Fitting a nanobody to a ToxN/AbiQ family toxin

This site asks a binder to handle two kinds of chemistry at once: aromatic side chains on helices, and loops rich in lysine and arginine. The binder has to bury greasy surface while accommodating the positive charges nearby. The target is a ToxN/AbiQ family toxin from a type III toxin-antitoxin system in Bacillota, and the binder is a nanobody.

Target sequence: MKIHLKDNKIALYDIESDYRQYLFQYDFRVNLKLGRRFVGIIVGIEDYTYFIPLTSKPLRKNGKRRNPRTTVEIYNESHEIIAALLINNMIPVPQGVYKRIDINNDKYKDYLNNEYIYLKKQSTREEIERKINNVVNAVFVKKDEFLTSFCCDYLKLQALCDQ

Starting nanobody: QVQLQESGGGLVQAGGSLRLSCAASGSSISNYFMGWYRQAPGKQRELVAHSGLQGVTDYADSVKGRFTISRDNAKNTVYLQMNSLKPEDTAVYYCNAVLVDEDGEWTQYWGQGTQVTVSS

Predicted structure:
């Protein structure tokens, strides 16, 4: 199974709410926030483009650290954690349901720029790719019980994406 | 929070039917993903059927066309109608409820299970 970042430049995107709601009807692990923007990173996995959700809440609601096998933490220049990528919740998307965010015209411009600066570092890109490869191997090859139950049902979502 | 109690399990001959019920208390099921899982001896628990928030249902391939999940919000109860039962459907059946928050984090709640045994 081949994994590659589909674009050499990582960018922030919105995914249409209707598409995310469609997937959510079949998998409760699909991240759906009403009234908030959802951003991700394009990742190519075989014949599918995947987006990885980005949360501004780096810790879980119970105060516990997120699972390091599936999480990439994002830091600002002051070395404060400001966001996290949730590889476990990545979803496949067809063309036409996502749009690149224009950071310079967004009301959260400064926050999004801090995220973007960190995301474009080569070390961050390498960490993202390594963790995606590890998750994909655990779910599709090793059938890891915990990660299979924790991550989105990628095969089901791929089938829904084809429709 | 939500408490789930399954009923309706038992012994049935192959080809027969059973209807499982999952009575919920402490919270309305209208806000939950509801599902049925099963676990046979020596196997991992597997999804059988689920009912999403907007009434979308989905089934494991092994039960499609034979099993039907449904809700009765007025009775706060979820059902699994099982028809054309096969010996391989023998398992403990568990009701599952999942509450998803605004941030996409979830909490799962489980019933204690009800045994279904299908004899030849």
């Amino acid at each position: 199974m081949k994994i590659h970042l589909k674009d050499n430049k990582i960018a922030l995107y919105d995914i249409e709410s209707d598409y995310r709601q469609y997937l959510f009807q079949y998998d409760f692990r699909v991240n759906l926030k009403l009234g908030r923007r959802f951003v991700g990173i394009i990742v190519g996995i075989e014949d599918y483009t995947y987006f990885i959700p980005l949360t501004s809440k780096p810790l879980r609601k119970n105060g516990k650290r997120r699972n390091p096998r599936t999480t990439v933490e994002i830091y600002n220049e002051s070395h404060e954690i400001i966001a996290a990528l949730l590889i476990n919740n990545m979803i496949p998307v067809p063309q036409g349901v996502y749009k690149r965010i224009d950071i310079n015209n967004d009301k959260y411009k400064d926050y999004l720029n801090n995220e973007y600066i960190y995301l474009k570092k080569q070390s961050t890109r390498e960490e993202i790719e390594r963790k995606i490869n590890n998750v994909v191997n655990a779910v599709f090859v090793k059938k890891d019980e915990f990660l299979t139950s924790f991550c989105c049902d990628y095969l089901k979502l791929q089938a829904l994406c084809d429709q | 929070q939500v408490q789930l109690q399954e009923s309706g399990g038992g012994l049935v001959q192959a080809g027969g039917s059973l209807r499982l019920s999952c009575a919920a208390s402490g919270s309305s099921i209208s806000n939950y993903f509801m599902g049925w899982y099963r676990q046979a001896p020596g196997k991992q628990r597997e999804l059988v059927a689920h009912s999403g928030l907007q009434g979308v249902t989905d089934y494991a391939d092994s039960v499609k066309g034979r099993f039907t999940i449904s809700r009765d919000n007025a009775k706060n109860t979820v059902y699994l109608q099982m028809n054309s039962l096969k010996p391989e459907d023998t398992a403990v059946y568990y009701c599952n409820a999942v509450l998803v928050d605004e941030d996409g984090e979830w909490t799962q709640y489980w019933g204690q299970g009800t045994q279904v045994t299908v004899s030849s």

All structures and binding effects here are predicted by computation, and none is measured at the bench. Numbering runs sequentially along each chain, without an antibody scheme. Every replacement is made in the nanobody, on the running best, which at first is the starting design.

Step 1. What E105W produces, in CDR3, is essentially unaltered predicted binding. The glutamate forms a salt bridge with target R66 and a hydrogen bond to the backbone of target K61. Tryptophan gives up both but lies against target R60, K61 and R66, so added surface may offset the lost polar contacts. The running best stays.

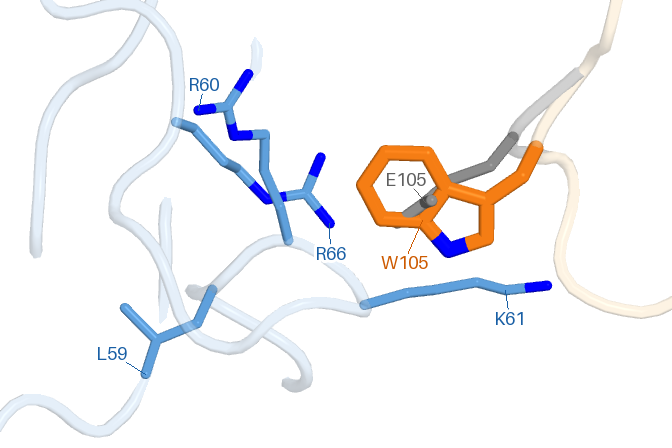
E105W beside target L59, R60, K61 and R66, with the old side chain gray, the new one orange and target residues blue. The close-ups each come from a single predicted structure, whose polar contacts are dashed; the discussion ignores those that don't recur across predictions.

Step 2. With F33W in CDR1 and W106F in CDR3, binding is expected to stay level with the running best. Binder W33 extends its contact from target F24 and F28 to the residues between them, while binder F106 still meets target F28, R29 and F150. Both positions remain aromatic, which may explain the tolerance. Neither replacement is kept.

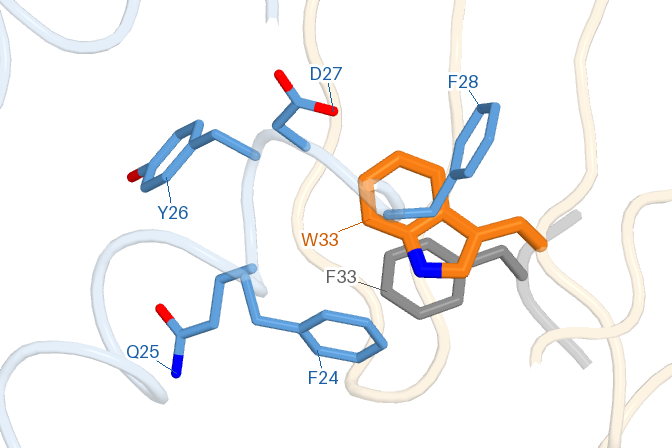
F33W with target F24 through F28.

Step 3. V100I with E105K makes predicted binding weaker. The isoleucine adds target F28 to its contact with F24, but the lysine loses the glutamate's interactions and puts a positive charge near target R66. Repulsion is a plausible cause, though neither replacement is tested alone. Both are dropped.

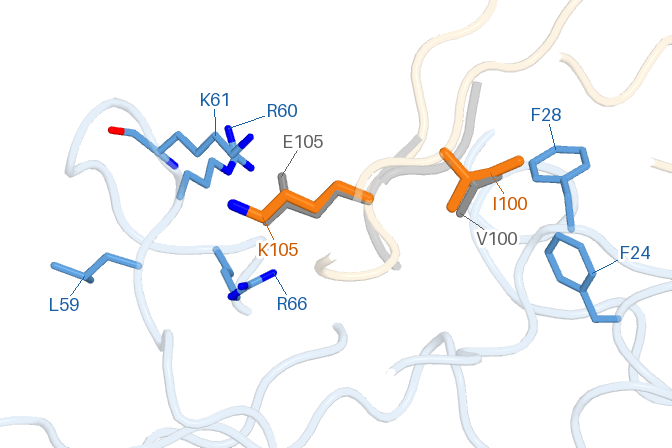
V100I and E105K with target F24, F28, R60, K61 and R66.

Step 4. D103G, also in CDR3, weakens modelled binding and is discarded. The aspartate forms salt bridges with target K33, R36, K57 and K61, whereas glycine offers only a backbone hydrogen bond to target R66. That basic cluster probably misses its counter-charge.

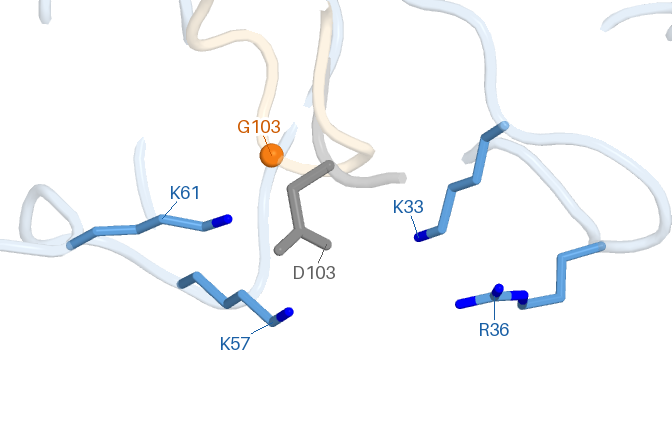
D103G with target K33, R36, K57 and K61.

Step 5. Once Q54F in CDR2 and T107S in CDR3 are considered, binding is expected to decrease. The new ring only grazes target F24 and Q25, and binder position 107 has no lasting contact either way. The cost may be indirect, since binder H50 loses its hydrogen bond to the backbone of target Q25 and binder V100 leaves target F24. The pair is set aside.

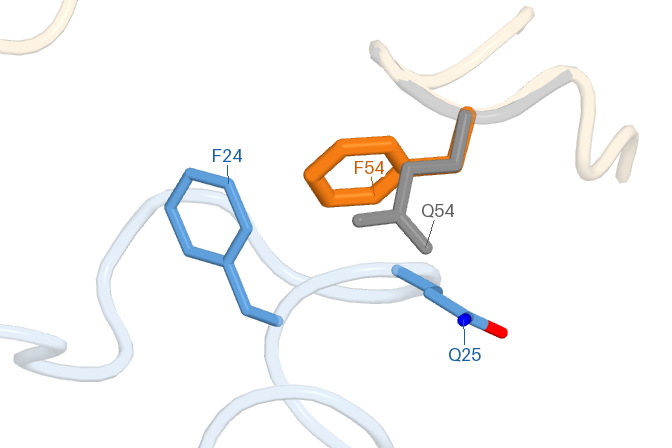
Q54F near target F24 and Q25.

Step 6. D103Q makes predicted binding weaker and is not kept. Glutamine is polar but neutral, so the salt bridges vanish and it merely brushes target N31, K57 and K61. Polarity alone apparently cannot stand in for the charge.

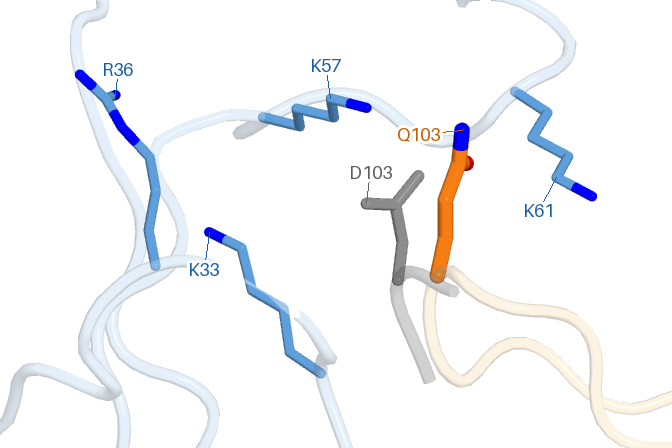
D103Q with target K33, R36, K57 and K61.

Step 7. What E105D with W106E produces is much weaker predicted binding. No reliable bound arrangement emerges, so there are no new contacts to read. Swapping the ring that covers target F28, R29 and F150 for a carboxylate could be costly, but so could shortening the neighbouring acid. The starting design remains the running best.

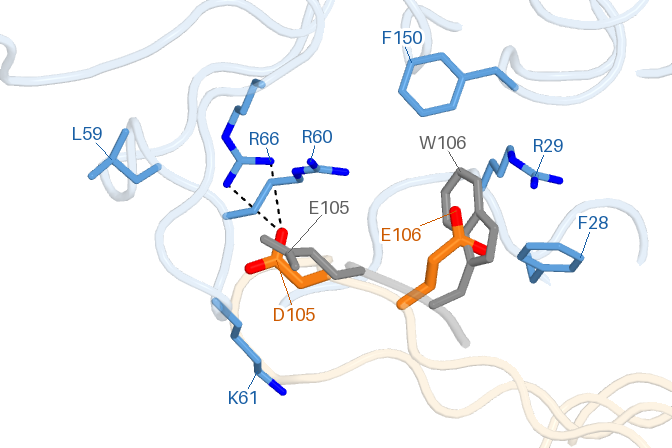
E105D and W106E with target F28, R29, K61, R66 and F150.

Step 8. With G104Y in CDR3, binding is expected to increase. Glycine hardly reaches target N31, while tyrosine hydrogen-bonds to it and also nestles against target F38, P53, T55, L86 and N89. Filling this space seems to outweigh the loss of binder D103's salt bridge to target K61 and binder H50's hydrogen bond. This variant becomes the running best.

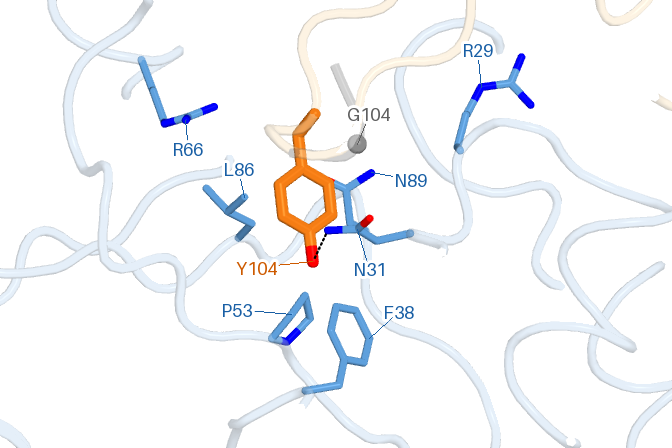
G104Y among target N31, F38, P53, L86 and N89.

Step 9. F33I with D58E in CDR2 makes modelled binding much weaker. Isoleucine keeps target F28 but loses Q25, and the glutamate keeps the salt bridge to target K156 but leaves Y26. Binder Q54 and V56 also lose contacts with this stretch, suggesting a general loosening that cannot be assigned to either replacement. Both are dropped.

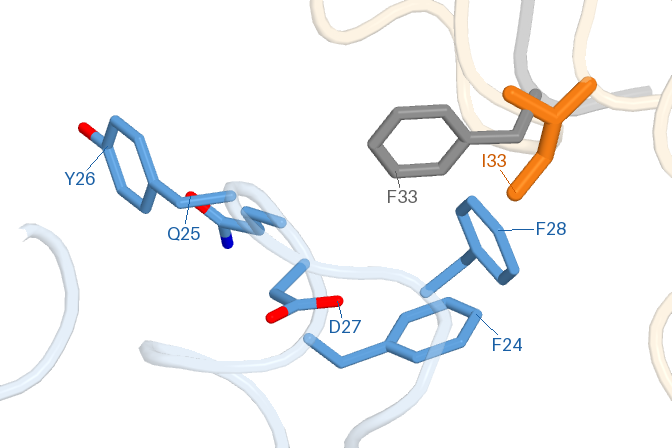
F33I with target F24 through F28.

Step 10. What D103L produces is a large loss in predicted binding, so the aspartate stays. Leucine rests against target K57 and K61 and retains the backbone hydrogen bond to target R66, but cannot form the salt bridge to K57. Together with glycine and glutamine, it suggests that charge matters more here than packing.

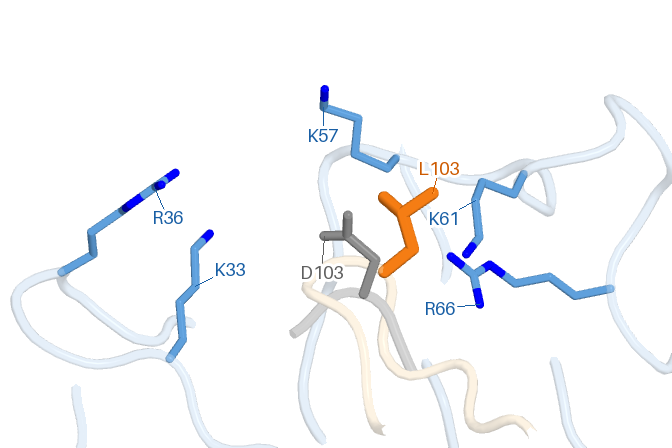
D103L with target K33, R36, K57, K61 and R66.

Step 11. Once G52A and Q54S are introduced in CDR2, binding is expected to increase. Alanine's methyl group settles against target Q25, which glycine only skims, and serine preserves the glutamine's hydrogen bond to that residue. Binder H50 also regains its bond to the Q25 backbone. A snugger fit is the likely reason, with the credit undivided, and both join Y104 in the running best.

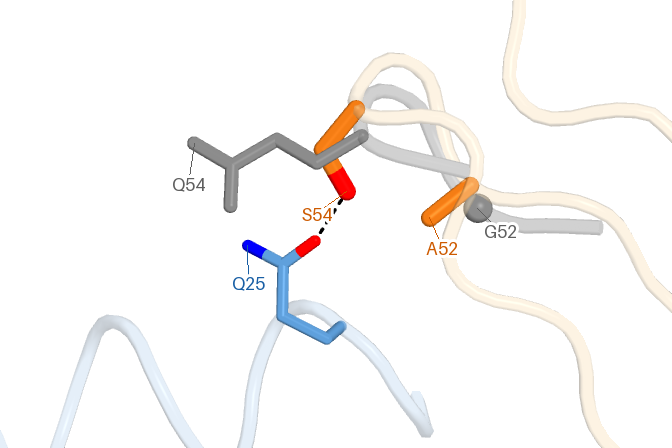
G52A and Q54S beside target Q25.

Step 12. F33I with S54Q makes predicted binding weaker. Isoleucine touches target F24 and F28 but gives up the ring's contacts with Q25 and D27, and the restored glutamine no longer hydrogen-bonds to target Q25. Either loss could matter, and neither replacement is kept.

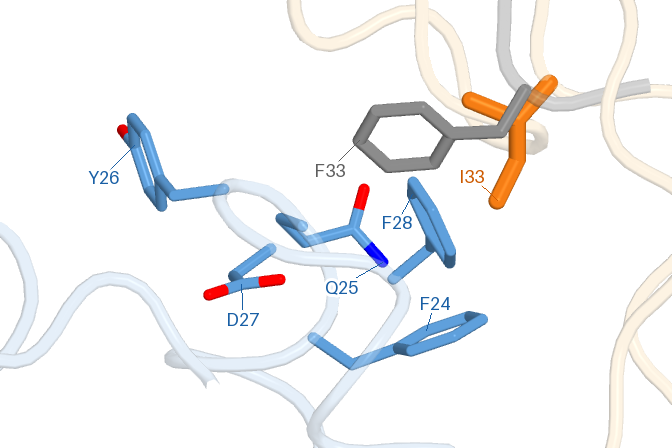
F33I with target F24 through F28.

Step 13. Y104F with E105W leaves predicted binding about the same. Phenylalanine fills much the same space around target P53, T55 and L86, hinting that the hydroxyl is dispensable. Tryptophan lies along target K57, R60 and K61, with a hydrogen bond to the backbone of target L59 instead of K61. The running best is unchanged.

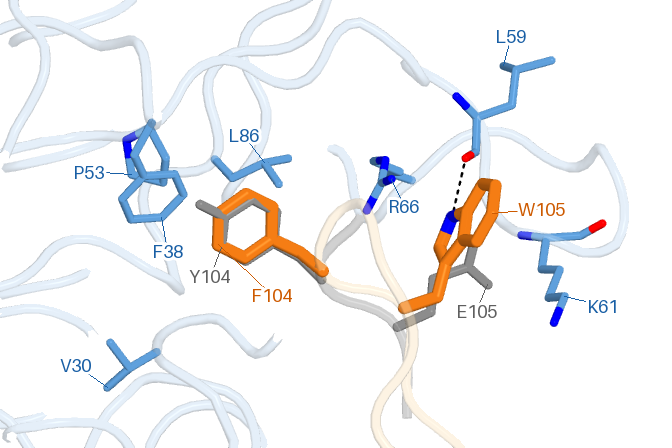
Y104F and E105W with target F38, P53, L59, K61 and L86.

Step 14. With T57L in CDR2 and L99R in CDR3, binding is expected to stay level. Binder position 57 only grazes target Y26 before and after, and binder position 99 makes no persistent contact. Both probably sit too far out to matter much, and neither is carried forward.

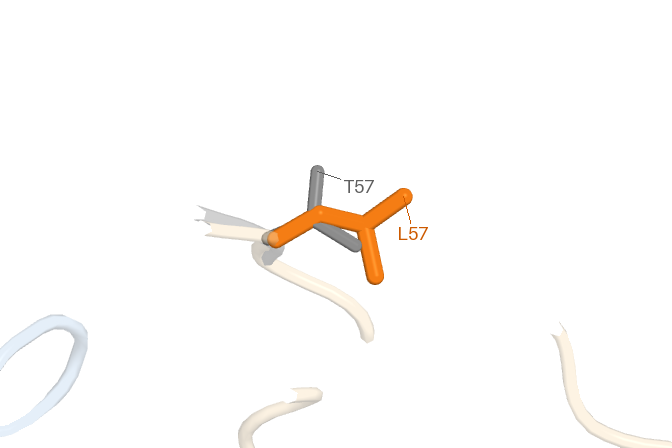
T57L, with no target residue near enough to be drawn.

Step 15. V98W with Y104N, both in CDR3, makes modelled binding much weaker. Tryptophan gains no partner beyond the valine's target F28. Asparagine hydrogen-bonds to target N31 and N89 but loses P53 and T55. Hydrogen bonds may be a poor trade for the ring's bulk, though the tryptophan could also contribute. Both are dropped.

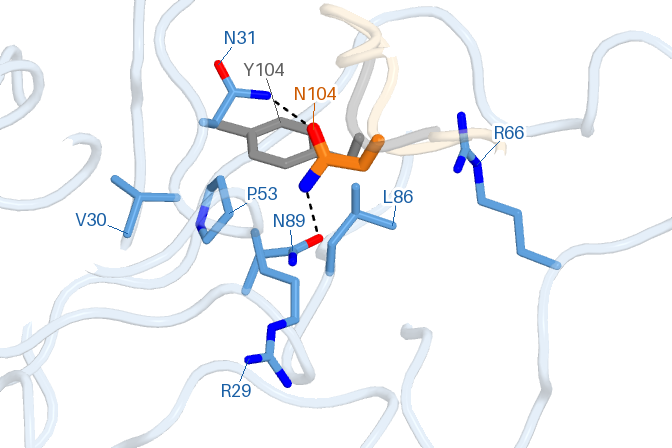
Y104N with target N31, P53, L86 and N89.

Step 16. What F33L with Y104F produces is much weaker predicted binding, and the pair is discarded. Leucine retains target F28 but loses Q25 and D27, while binder F104 keeps the tyrosine's packing partners. Since Y104F is tolerated in step 13, suspicion falls mainly on the leucine.

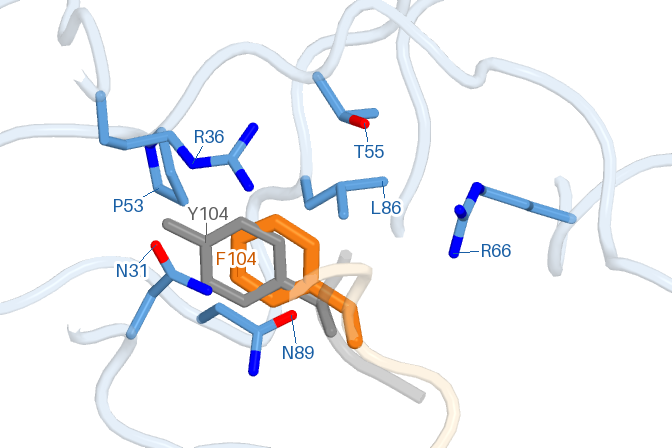
Y104F with target N31, R36, P53, T55, L86 and N89.

Step 17. Once F33L is paired with E105Q, binding is expected to decrease sharply. Glutamine stays well engaged, hydrogen-bonding to the backbone of target L59 and K61, but leucine again reaches only target F28. The recurring pattern suggests that binder position 33 needs an aromatic ring, although it is never changed alone. Neither replacement is kept.

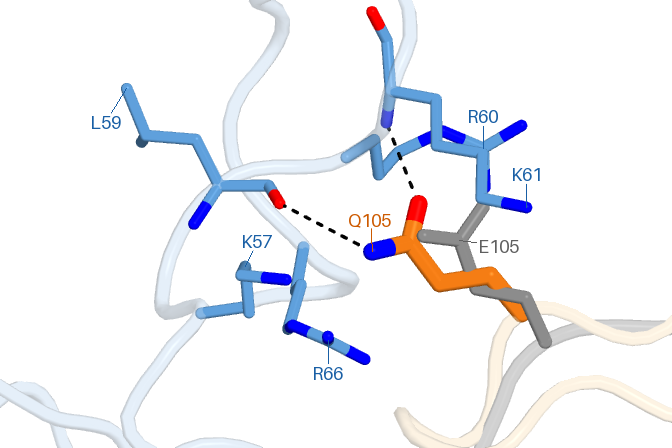
E105Q with target K57, L59, R60, K61 and R66.

Step 18. D101E with Q108E, both in CDR3, makes predicted binding stronger. Binder E101 keeps the backbone hydrogen bond to target N31 and the salt bridge to target K61, though it no longer packs against that lysine. Binder position 108 still just brushes target F28. These contacts do not explain the gain, although extra negative charge may suit the basic surface. Both are carried forward.

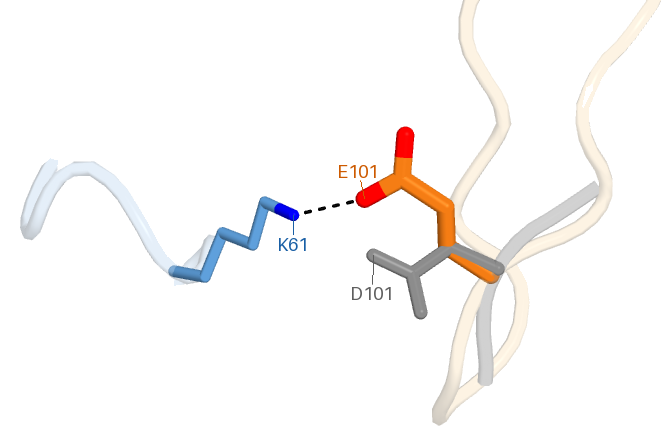
D101E beside target K61.

The best design overall carries G52A, Q54S, D101E, G104Y and Q108E. It is predicted to bind far better than the start, with a confidently modelled interface.

Final nanobody: QVQLQESGGGLVQAGGSLRLSCAASGSSISNYFMGWYRQAPGKQRELVAHSALSGVTDYADSVKGRFTISRDNAKNTVYLQMNSLKPEDTAVYYCNAVLVEEDYEWTEYWGQGTQVTVSS

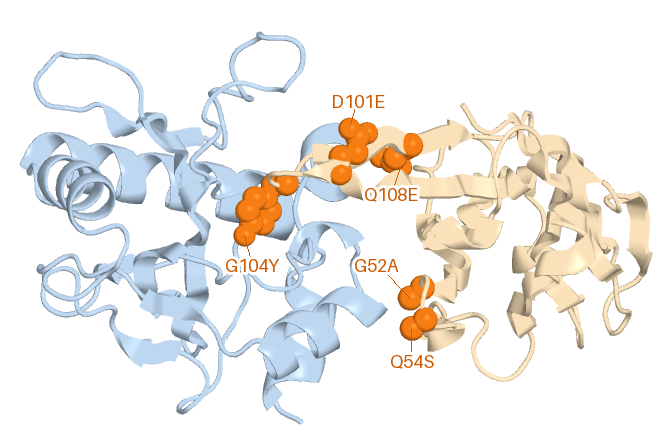
The final complex, with the target pale blue, the binder pale orange and side chains that differ from the start as orange spheres.

So what does this target want? Along target F24 to F28, the predictions favor an aromatic residue at binder position 33, supported by binder V98 and V100, with another ring at 106 covering target F28, R29 and F150. In CDR2, they favor the small A52 and S54 together against target Q25, while binder H50, V56 and D58 meet target Y26, and D58 pairs with target K156.

Toward the basic loops, the predictions favor aspartate at binder position 103 and an acid at 101, with E101 and E108 preferred as a pair. Binder position 104 wants an aromatic ring against target P53, L86 and N89, while 105 accepts glutamate or tryptophan. The models argue against neutralizing binder position 103. On the less certain evidence of paired replacements, they also disfavor aliphatic residues at 33, asparagine at 104, lysine at 105 and an acid at 106.